Researcher: The target is a DUF952 domain-containing protein from Acidimicrobiales. Its site combines helical and loop residues, and the starting design is an 82-residue minibinder.

Target sequence: MALDELRPDALYHLASSAEWAEHQAAGEIAPPSLGLEGFVHCSYGRQVAGTVEKHFAGATDLLVLELDPSALGDVALVEEDSYGSGQAFPHAYGPIPVAAVVASVRVR

Starting binder: QSADEAEIREIARRTRRFFRRVRAGEVSERELEEYAEPALEELEELAPRNRRARRLRRYLEYRFDYLFEAFRRRRRRRRFYP

This is the structural model for those sequences.
């Protein structure tokens, strides 16, 4: 699936296949950002191509994980530009249950 | 092993404090440069033998690149707008 075919308002999380396997084994998506920044980084579909191009250009093992926002439970999803980049991104303030992942698509 | 884990934990603790300062607007682009390079070098030395170091290094490479780009955008906007 091409990145420009992602649904523009759908919610996604980027991970390597190795990271995704670790998340599945743990039952939740709790990457280093959760401990270091307080939240899990997410992207809306319209943002994914730019994120991959700018920050993952050399990646050879990258999955786009589609998330069901209604399955986040008590985890708050907050749109914010925490670092002054000029663009707000969705941040999940807690671990994302693996059950919230409704599709995984390899993009590299 | 346990010494590597303690070192990784300390790097993570320092980085968490650093990111709080970045979000609070307390960090300059020069400070980001001065922090990022040594942090990545420490993790690069651990990476051949430690999976957690490899994972943290990959994450921080992405995050520091994102932050440098954010600082560059702010600089360009201030420079090129009246």
């Amino acid at each position: 699936m091409a990145l420009d075919e992602l649904r523009p308002d759908a919610l996604y999380h980027l991970a390597s296949s190795a990271e995704w396997a670790e998340h599945q084994a743990a039952g939740e998506i709790a990457p280093p950002s959760l401990g270091l920044e307080g939240f899990v980084h997410c992207s809306y579909g319209r943002q994914v191509a730019g994120t991959v191009e700018k920050h993952f250009a050399g990646a050879t093992d990258l999955l786009v994980l589609e998330l069901d926002p209604s399955a986040l439970g008590d985890v708050a999803l907050v749109e914010e530009d925490s670092y002054g980049s000029g663009q707000a991104f969705p941040h999940a303030y807690g671990p994302i249950p693996v059950a919230a992942v409704v599709a995984s698509v390899r993009v590299r | 092993q346990s010494a590597d884990e303690a070192e990784i934990r300390e790097i993570a603790r320092r980085t968490r404090r650093f990111f709080r300062r970045v979000r609070a607007g307390e960090v300059s682009e020069r400070e980001l440069e001065e922090y990022a390079e040594p942090a990545l070098e420490e993790l690069e030395e651990l990476a051949p033998r430690n999976r957690r170091a490899r994972r943290l290094r990959r994450y921080l490479e992405y995050r520091f690149d994102y932050l440098f780009e954010a600082f560059r955008r702010r600089r360009r906007r201030r420079r090129f707008y009246p």

How do they meet?

Modeller: These structures and outcomes all come from prediction, with no binding measured. The binder's first and third helices face the target's helical Leu36, Glu37 and His55 and its loop around Tyr83.

Researcher: With the starting design as the incumbent, what do F19W and R77G do?

Modeller: That candidate is expected to be a far weaker binder, with no reliable pose. Binder Phe19 lies against target Leu36 and Glu37, where tryptophan may be too bulky. Glycine could also loosen the third helix, so the cause is unclear.

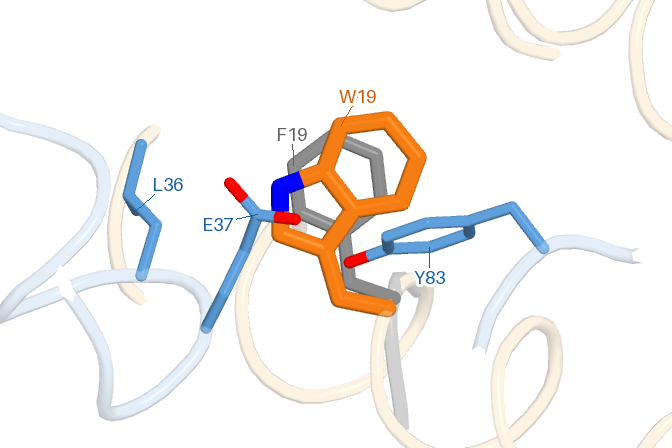
F19W near target Leu36, Glu37 and Tyr83, with the old side chain gray, the new orange and target residues blue. The close-ups each come from a single predicted structure, whose polar contacts are dashed; only those that persist from model to model count as bonds in the text.

Researcher: What about L56N, in the third helix?

Modeller: It is computed to be highly favorable and becomes the incumbent. The leucine only grazes target Pro32 and Leu36, whereas asparagine rests against Leu36. Binder Thr15 also reaches Leu36, and binder Arg16 gains hydrogen bonds to the target backbone at Gly35 and Leu36. Some third-helix contacts go, but the polar replacement may seat the first helix better.

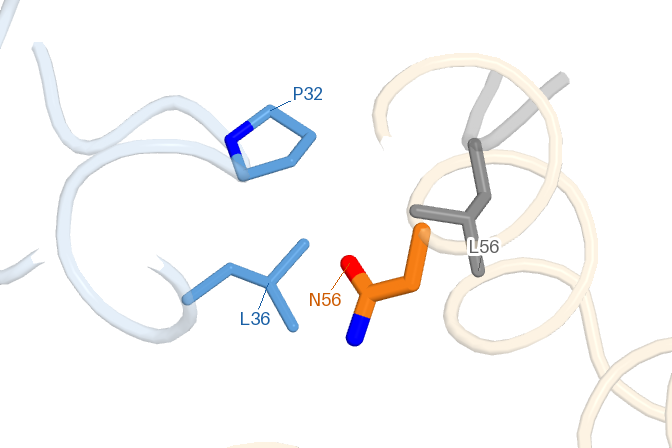
L56N beside target Pro32 and Leu36.

Researcher: And R63N with R74Y?

Modeller: A much weaker binder is expected, and its placement is uncertain. Binder Arg63 forms a salt bridge with target Glu37, which short, neutral asparagine cannot reproduce. Binder Arg74 hydrogen-bonds to the target's Tyr83 backbone, so either loss could matter.

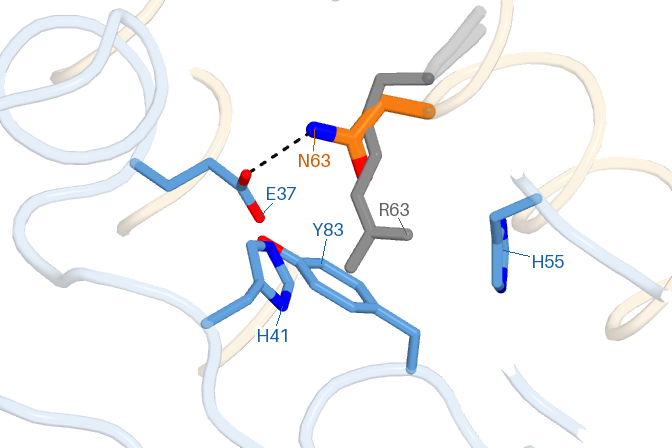
R63N with target Glu37, His41 and Tyr83.

Researcher: How do Y59F and L67S fare?

Modeller: They are computed to be strongly unfavorable, leaving no dependable pose. Phenylalanine lacks the hydroxyl that lets binder Tyr59 hydrogen-bond to target Glu37 and His41. Serine also removes the nonpolar bulk that binder Leu67 sets against target Tyr83.

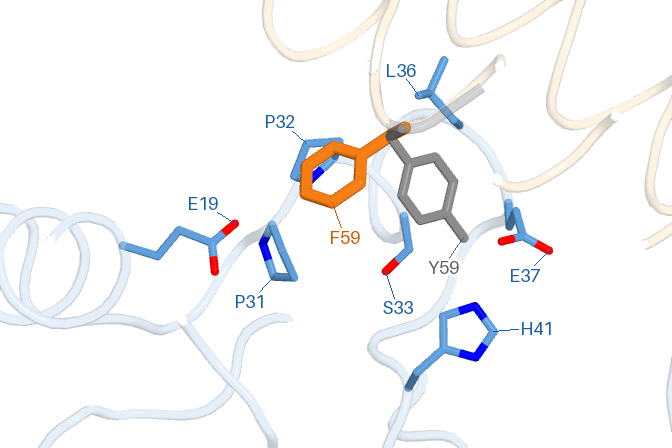
Y59F overlaid on the earlier pose, near target Glu37 and His41.

Researcher: What does R51H do?

Modeller: It is computed to be about neutral, so the incumbent stays. The arginine's salt bridge to target Glu22 gives way to a glancing histidine contact, suggesting that this charge pair is dispensable.

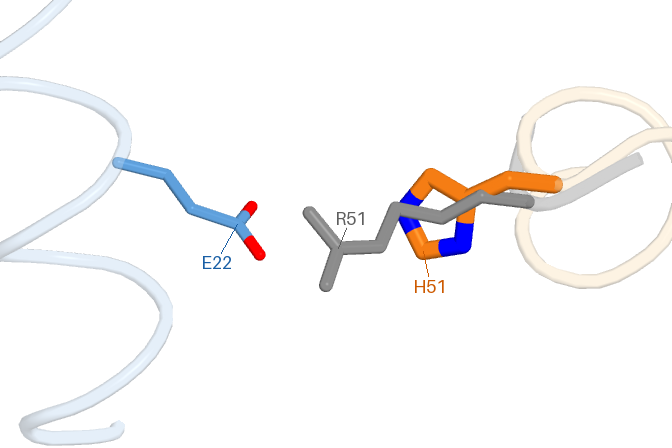
R51H opposite target Glu22.

Researcher: Y59M with Y66H?

Modeller: This candidate is expected to be a far weaker binder, without a trustworthy pose. Methionine has neither the ring nor the hydroxyl that binder Tyr59 presents to target Pro32, Glu37 and their neighbors. Binder Tyr66, against target Lys54, His55 and Tyr83, changes too, so the effects are inseparable.

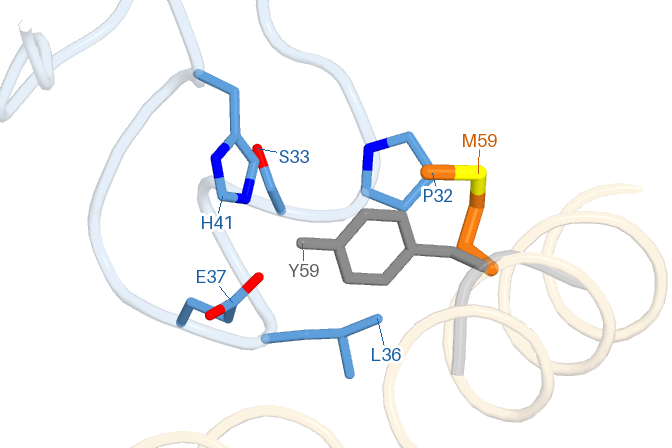
Y59M on the earlier pose, among target Pro32, Leu36, Glu37 and His41.

Researcher: Suppose N56I accompanies R63Q.

Modeller: The pair is computed to be very unfavorable, and no convincing complex emerges. Isoleucine puts a branched, nonpolar group back beside target Leu36, while glutamine lacks the charge to pair with target Glu37. Both could contribute.

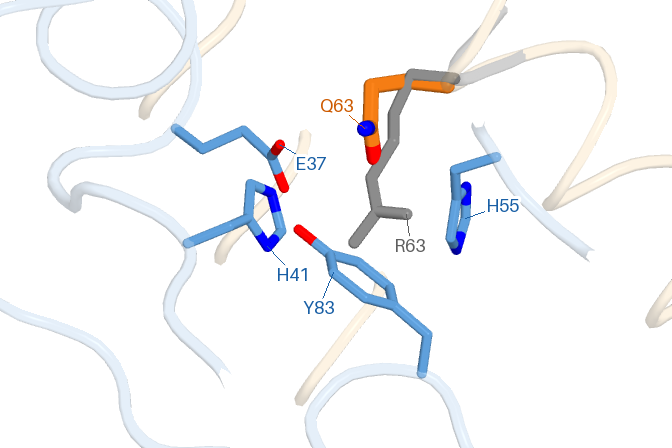
R63Q placed on the earlier pose, near target Glu37 and Tyr83.

Researcher: And R51A with R63Y?

Modeller: Again a much weaker binder is expected, with its position unresolved. The salt bridges to target Glu22 and Glu37 are both removed. Since binder position 51 tolerates histidine, replacing Arg63 is the likelier cause.

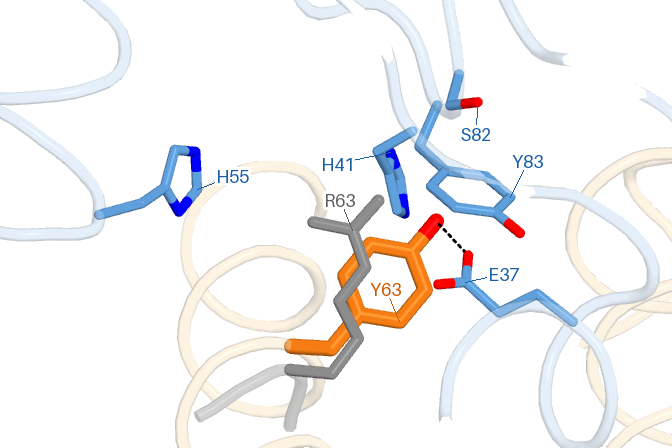
R63Y near target Glu37, His41 and Tyr83.

Researcher: What happens with R23I and L60K?

Modeller: They are computed to be sharply unfavorable, giving no credible pose. Isoleucine's side chain cannot make binder Arg23's hydrogen bonds to target Tyr83 and the Glu37 backbone. Lysine brings charge to where binder Leu60 meets nonpolar target Leu36, another plausible cost.

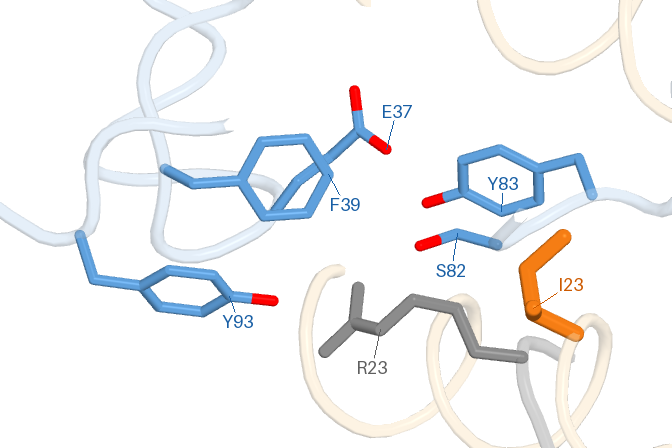
R23I superimposed on the earlier pose, with target Glu37, Phe39 and Tyr83.

Researcher: What about Y62F with Y66D?

Modeller: This candidate is expected to be a stronger binder and becomes the incumbent, retaining L56N. Binder Tyr62 only brushes target His55, but phenylalanine settles against it. Asp66 gives up the tyrosine's contacts with target Lys54 and Tyr83 and scarcely reaches His55. The smaller residue may make room for the neighboring ring, though neither replacement can be credited alone.

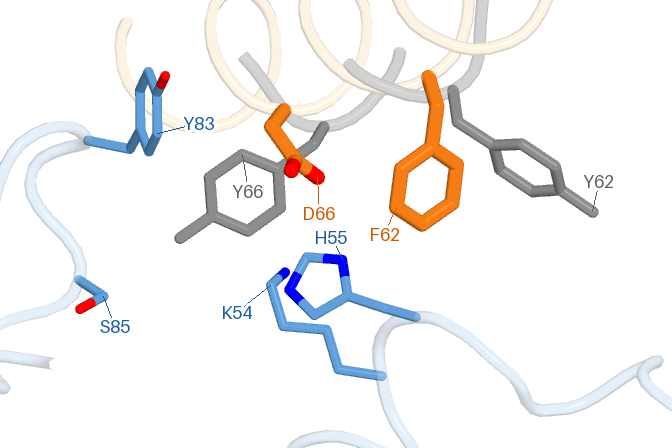
Y66D and Y62F with target Lys54, His55 and Tyr83.

Researcher: How does R55S compare?

Modeller: It is expected to bind about as well, and the incumbent stands. Serine drops the arginine's salt bridge to target Glu22 and just skims target Pro32. This charge pair also seems optional.

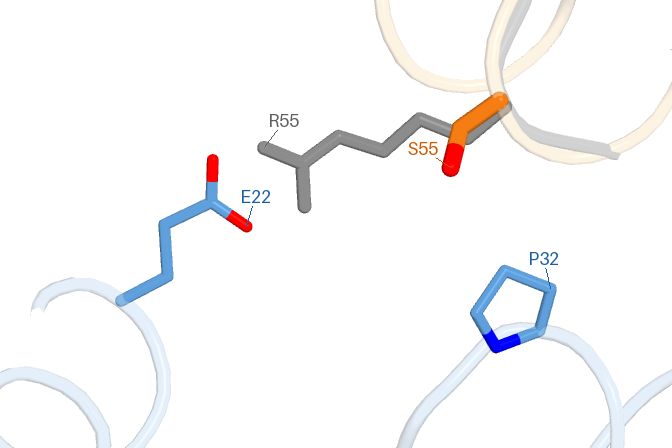
R55S near target Glu22 and Pro32.

Researcher: And A12L, in the first helix?

Modeller: That replacement is computed to be unfavorable. Alanine hardly reaches target Gly35 and Leu36, while leucine presses against Leu36. However, binder Arg16 loses its backbone hydrogen bond to Leu36 and contact with target Gly35 and Glu37. The added bulk may prop the helix away.

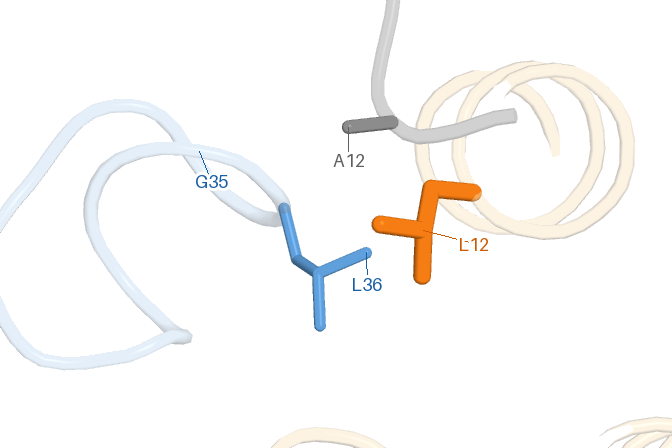
A12L beside target Gly35 and Leu36.

Researcher: A12F with R51H?

Modeller: A far weaker binder is expected. Phenylalanine leans on target Gly35 and Leu36, and binder Arg16 again loses that backbone bond. Binder His51 hydrogen-bonds to target Glu22 in place of the salt bridge. As R51H alone is neutral in an earlier design, suspicion falls on the ring at position 12.

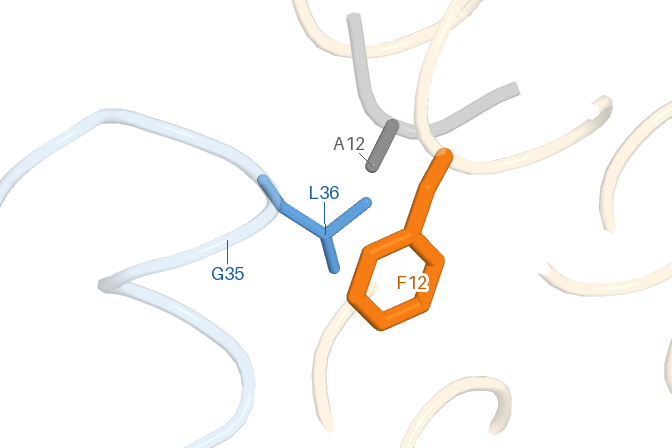
A12F against target Gly35 and Leu36.

Researcher: What do T15I and R55K do?

Modeller: Together they are computed to make little difference, and are not kept. Isoleucine touches target Leu36 as threonine does, and lysine preserves the salt bridge to target Glu22. A few contacts elsewhere lapse without evident cost.

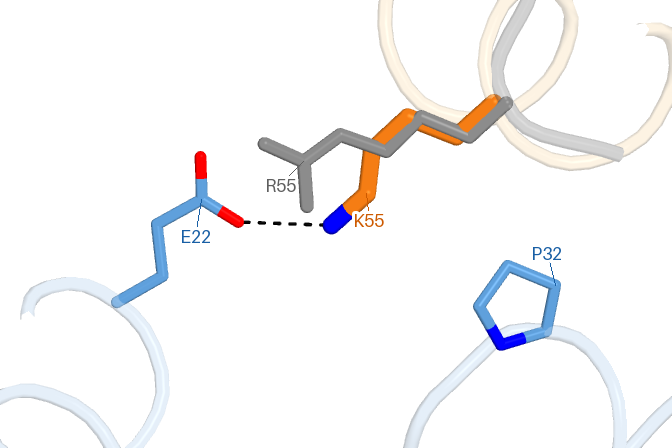
R55K with target Glu22 and Pro32.

Researcher: And A12F with E41R?

Modeller: The combination is computed to be highly unfavorable. Binder position 41, in the second helix, has no lasting target contact with either residue. Phe12 meets target Gly35 and Leu36 while binder Arg16 loses its hold on them, which again suggests crowding.

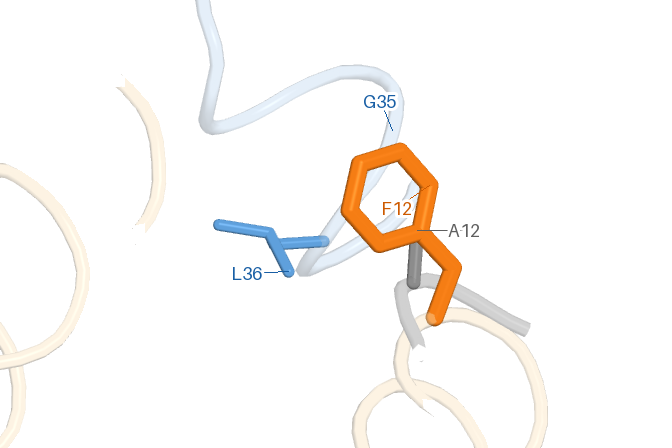
A12F next to target Gly35 and Leu36.

Researcher: What about R63W?

Modeller: It is expected to be a much weaker binder. Tryptophan touches target Glu37 and Tyr83 and hydrogen-bonds to Glu37, but the salt bridge is gone. Binder Tyr59 and Phe62 also stop resting against target His41 and His55, respectively. This single replacement suggests that arginine's charge and slender shape both matter.

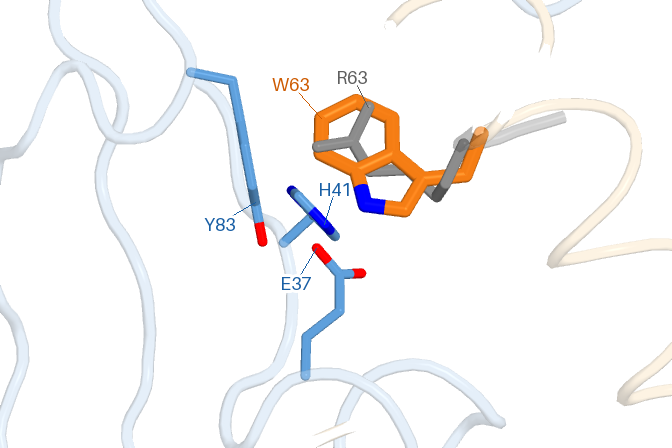
R63W among target Glu37, His41 and Tyr83.

Researcher: How do F19R and R23K fare?

Modeller: They are computed to be unfavorable. Binder Phe19 lies against target Glu37 and Tyr83, whereas arginine only grazes Glu37 and Ser82. Lysine shifts position 23 from target Ser82 to a hydrogen bond with the Asp81 backbone. First-helix contacts around target Leu36 rearrange too, perhaps because the ring's support is missing.

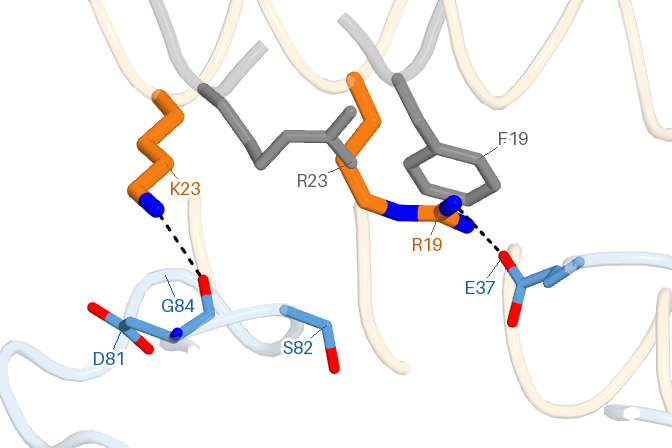
R23K and F19R near target Glu37, Asp81 and Ser82, with the old binder overlaid on the new pose.

Researcher: N56S with L60V?

Modeller: That candidate is expected to be a far weaker binder. Serine barely reaches target Leu36, which asparagine lies against, although valine keeps its contact there. Binder Arg16 also stops resting on target Gly35. Two shorter side chains may fit too loosely, but these modest contact changes hardly explain so large a drop.

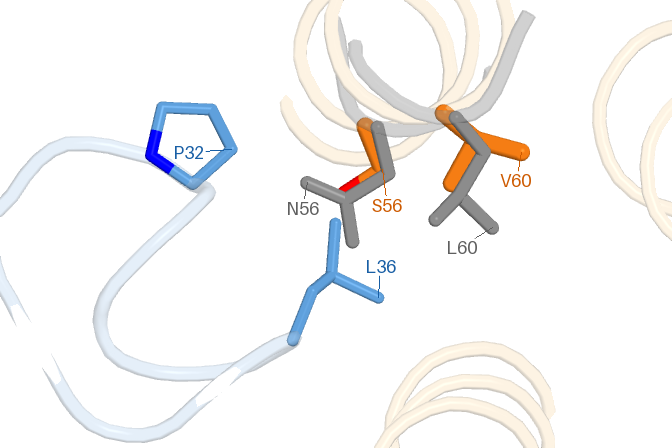
N56S and L60V near target Pro32 and Leu36.

Researcher: And A12S with R16S?

Modeller: The pair is computed to be unfavorable. Serine at binder position 12 remains as marginal as alanine. Binder Ser16 keeps the backbone bond to target Leu36, but loses arginine's hydrogen bond to Gly35 and its reach across target Gly35 to Gly38, which probably explains the decline.

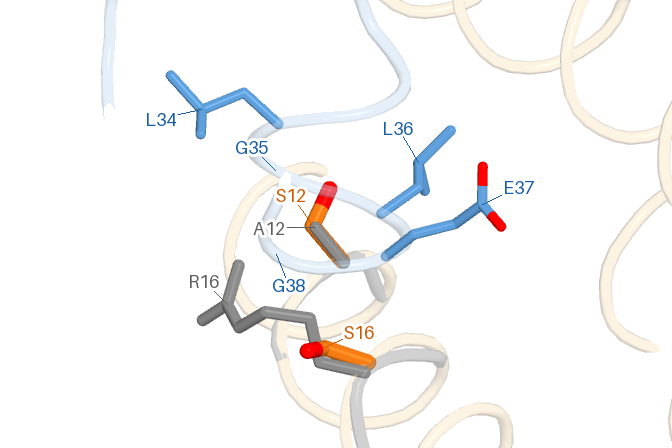
R16S and A12S along target Leu34 to Gly38.

Researcher: Which design comes out best overall?

Modeller: The incumbent carrying L56N, Y62F and Y66D. Its modelled interface is confident, and it is expected to be a far stronger binder than the start.

Final binder: QSADEAEIREIARRTRRFFRRVRAGEVSERELEEYAEPALEELEELAPRNRRARRNRRYLEFRFDDLFEAFRRRRRRRRFYP

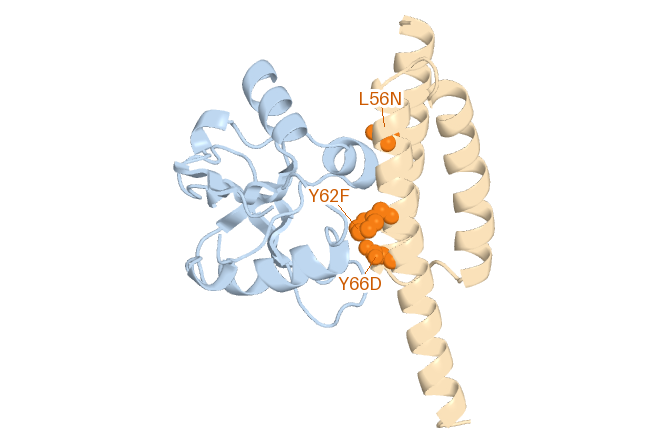
The final complex, with the target pale blue, the binder pale orange and side chains that differ from the start as orange spheres.

Researcher: What does this target want from a binder?

Modeller: The predictions favor a close fit around target Leu36 and Glu37. Around Leu36, that means asparagine at binder position 56, a small residue at 12 and a long arginine at 16, apparently with nonpolar leucine at 60. For Glu37, they favor arginine's positive charge at 63 and tyrosine's ring and hydroxyl at 59, which also reaches target His41.

Binder Phe19 and Leu67 lie against target Tyr83, with Arg23 beside that loop. Their value, like that of Tyr59, Leu60 and Arg16, is inferred from paired replacements. Near target His55, the binder's Phe62 and Asp66 are favored together. Positions 51 and 55, facing target Glu22, are individually more forgiving.

The predictions argue against bulk at binder position 12, neutral replacements for Arg63, and shortening positions 56 and 60 together. An added contact appears to help little if it disturbs those already holding the helices in place.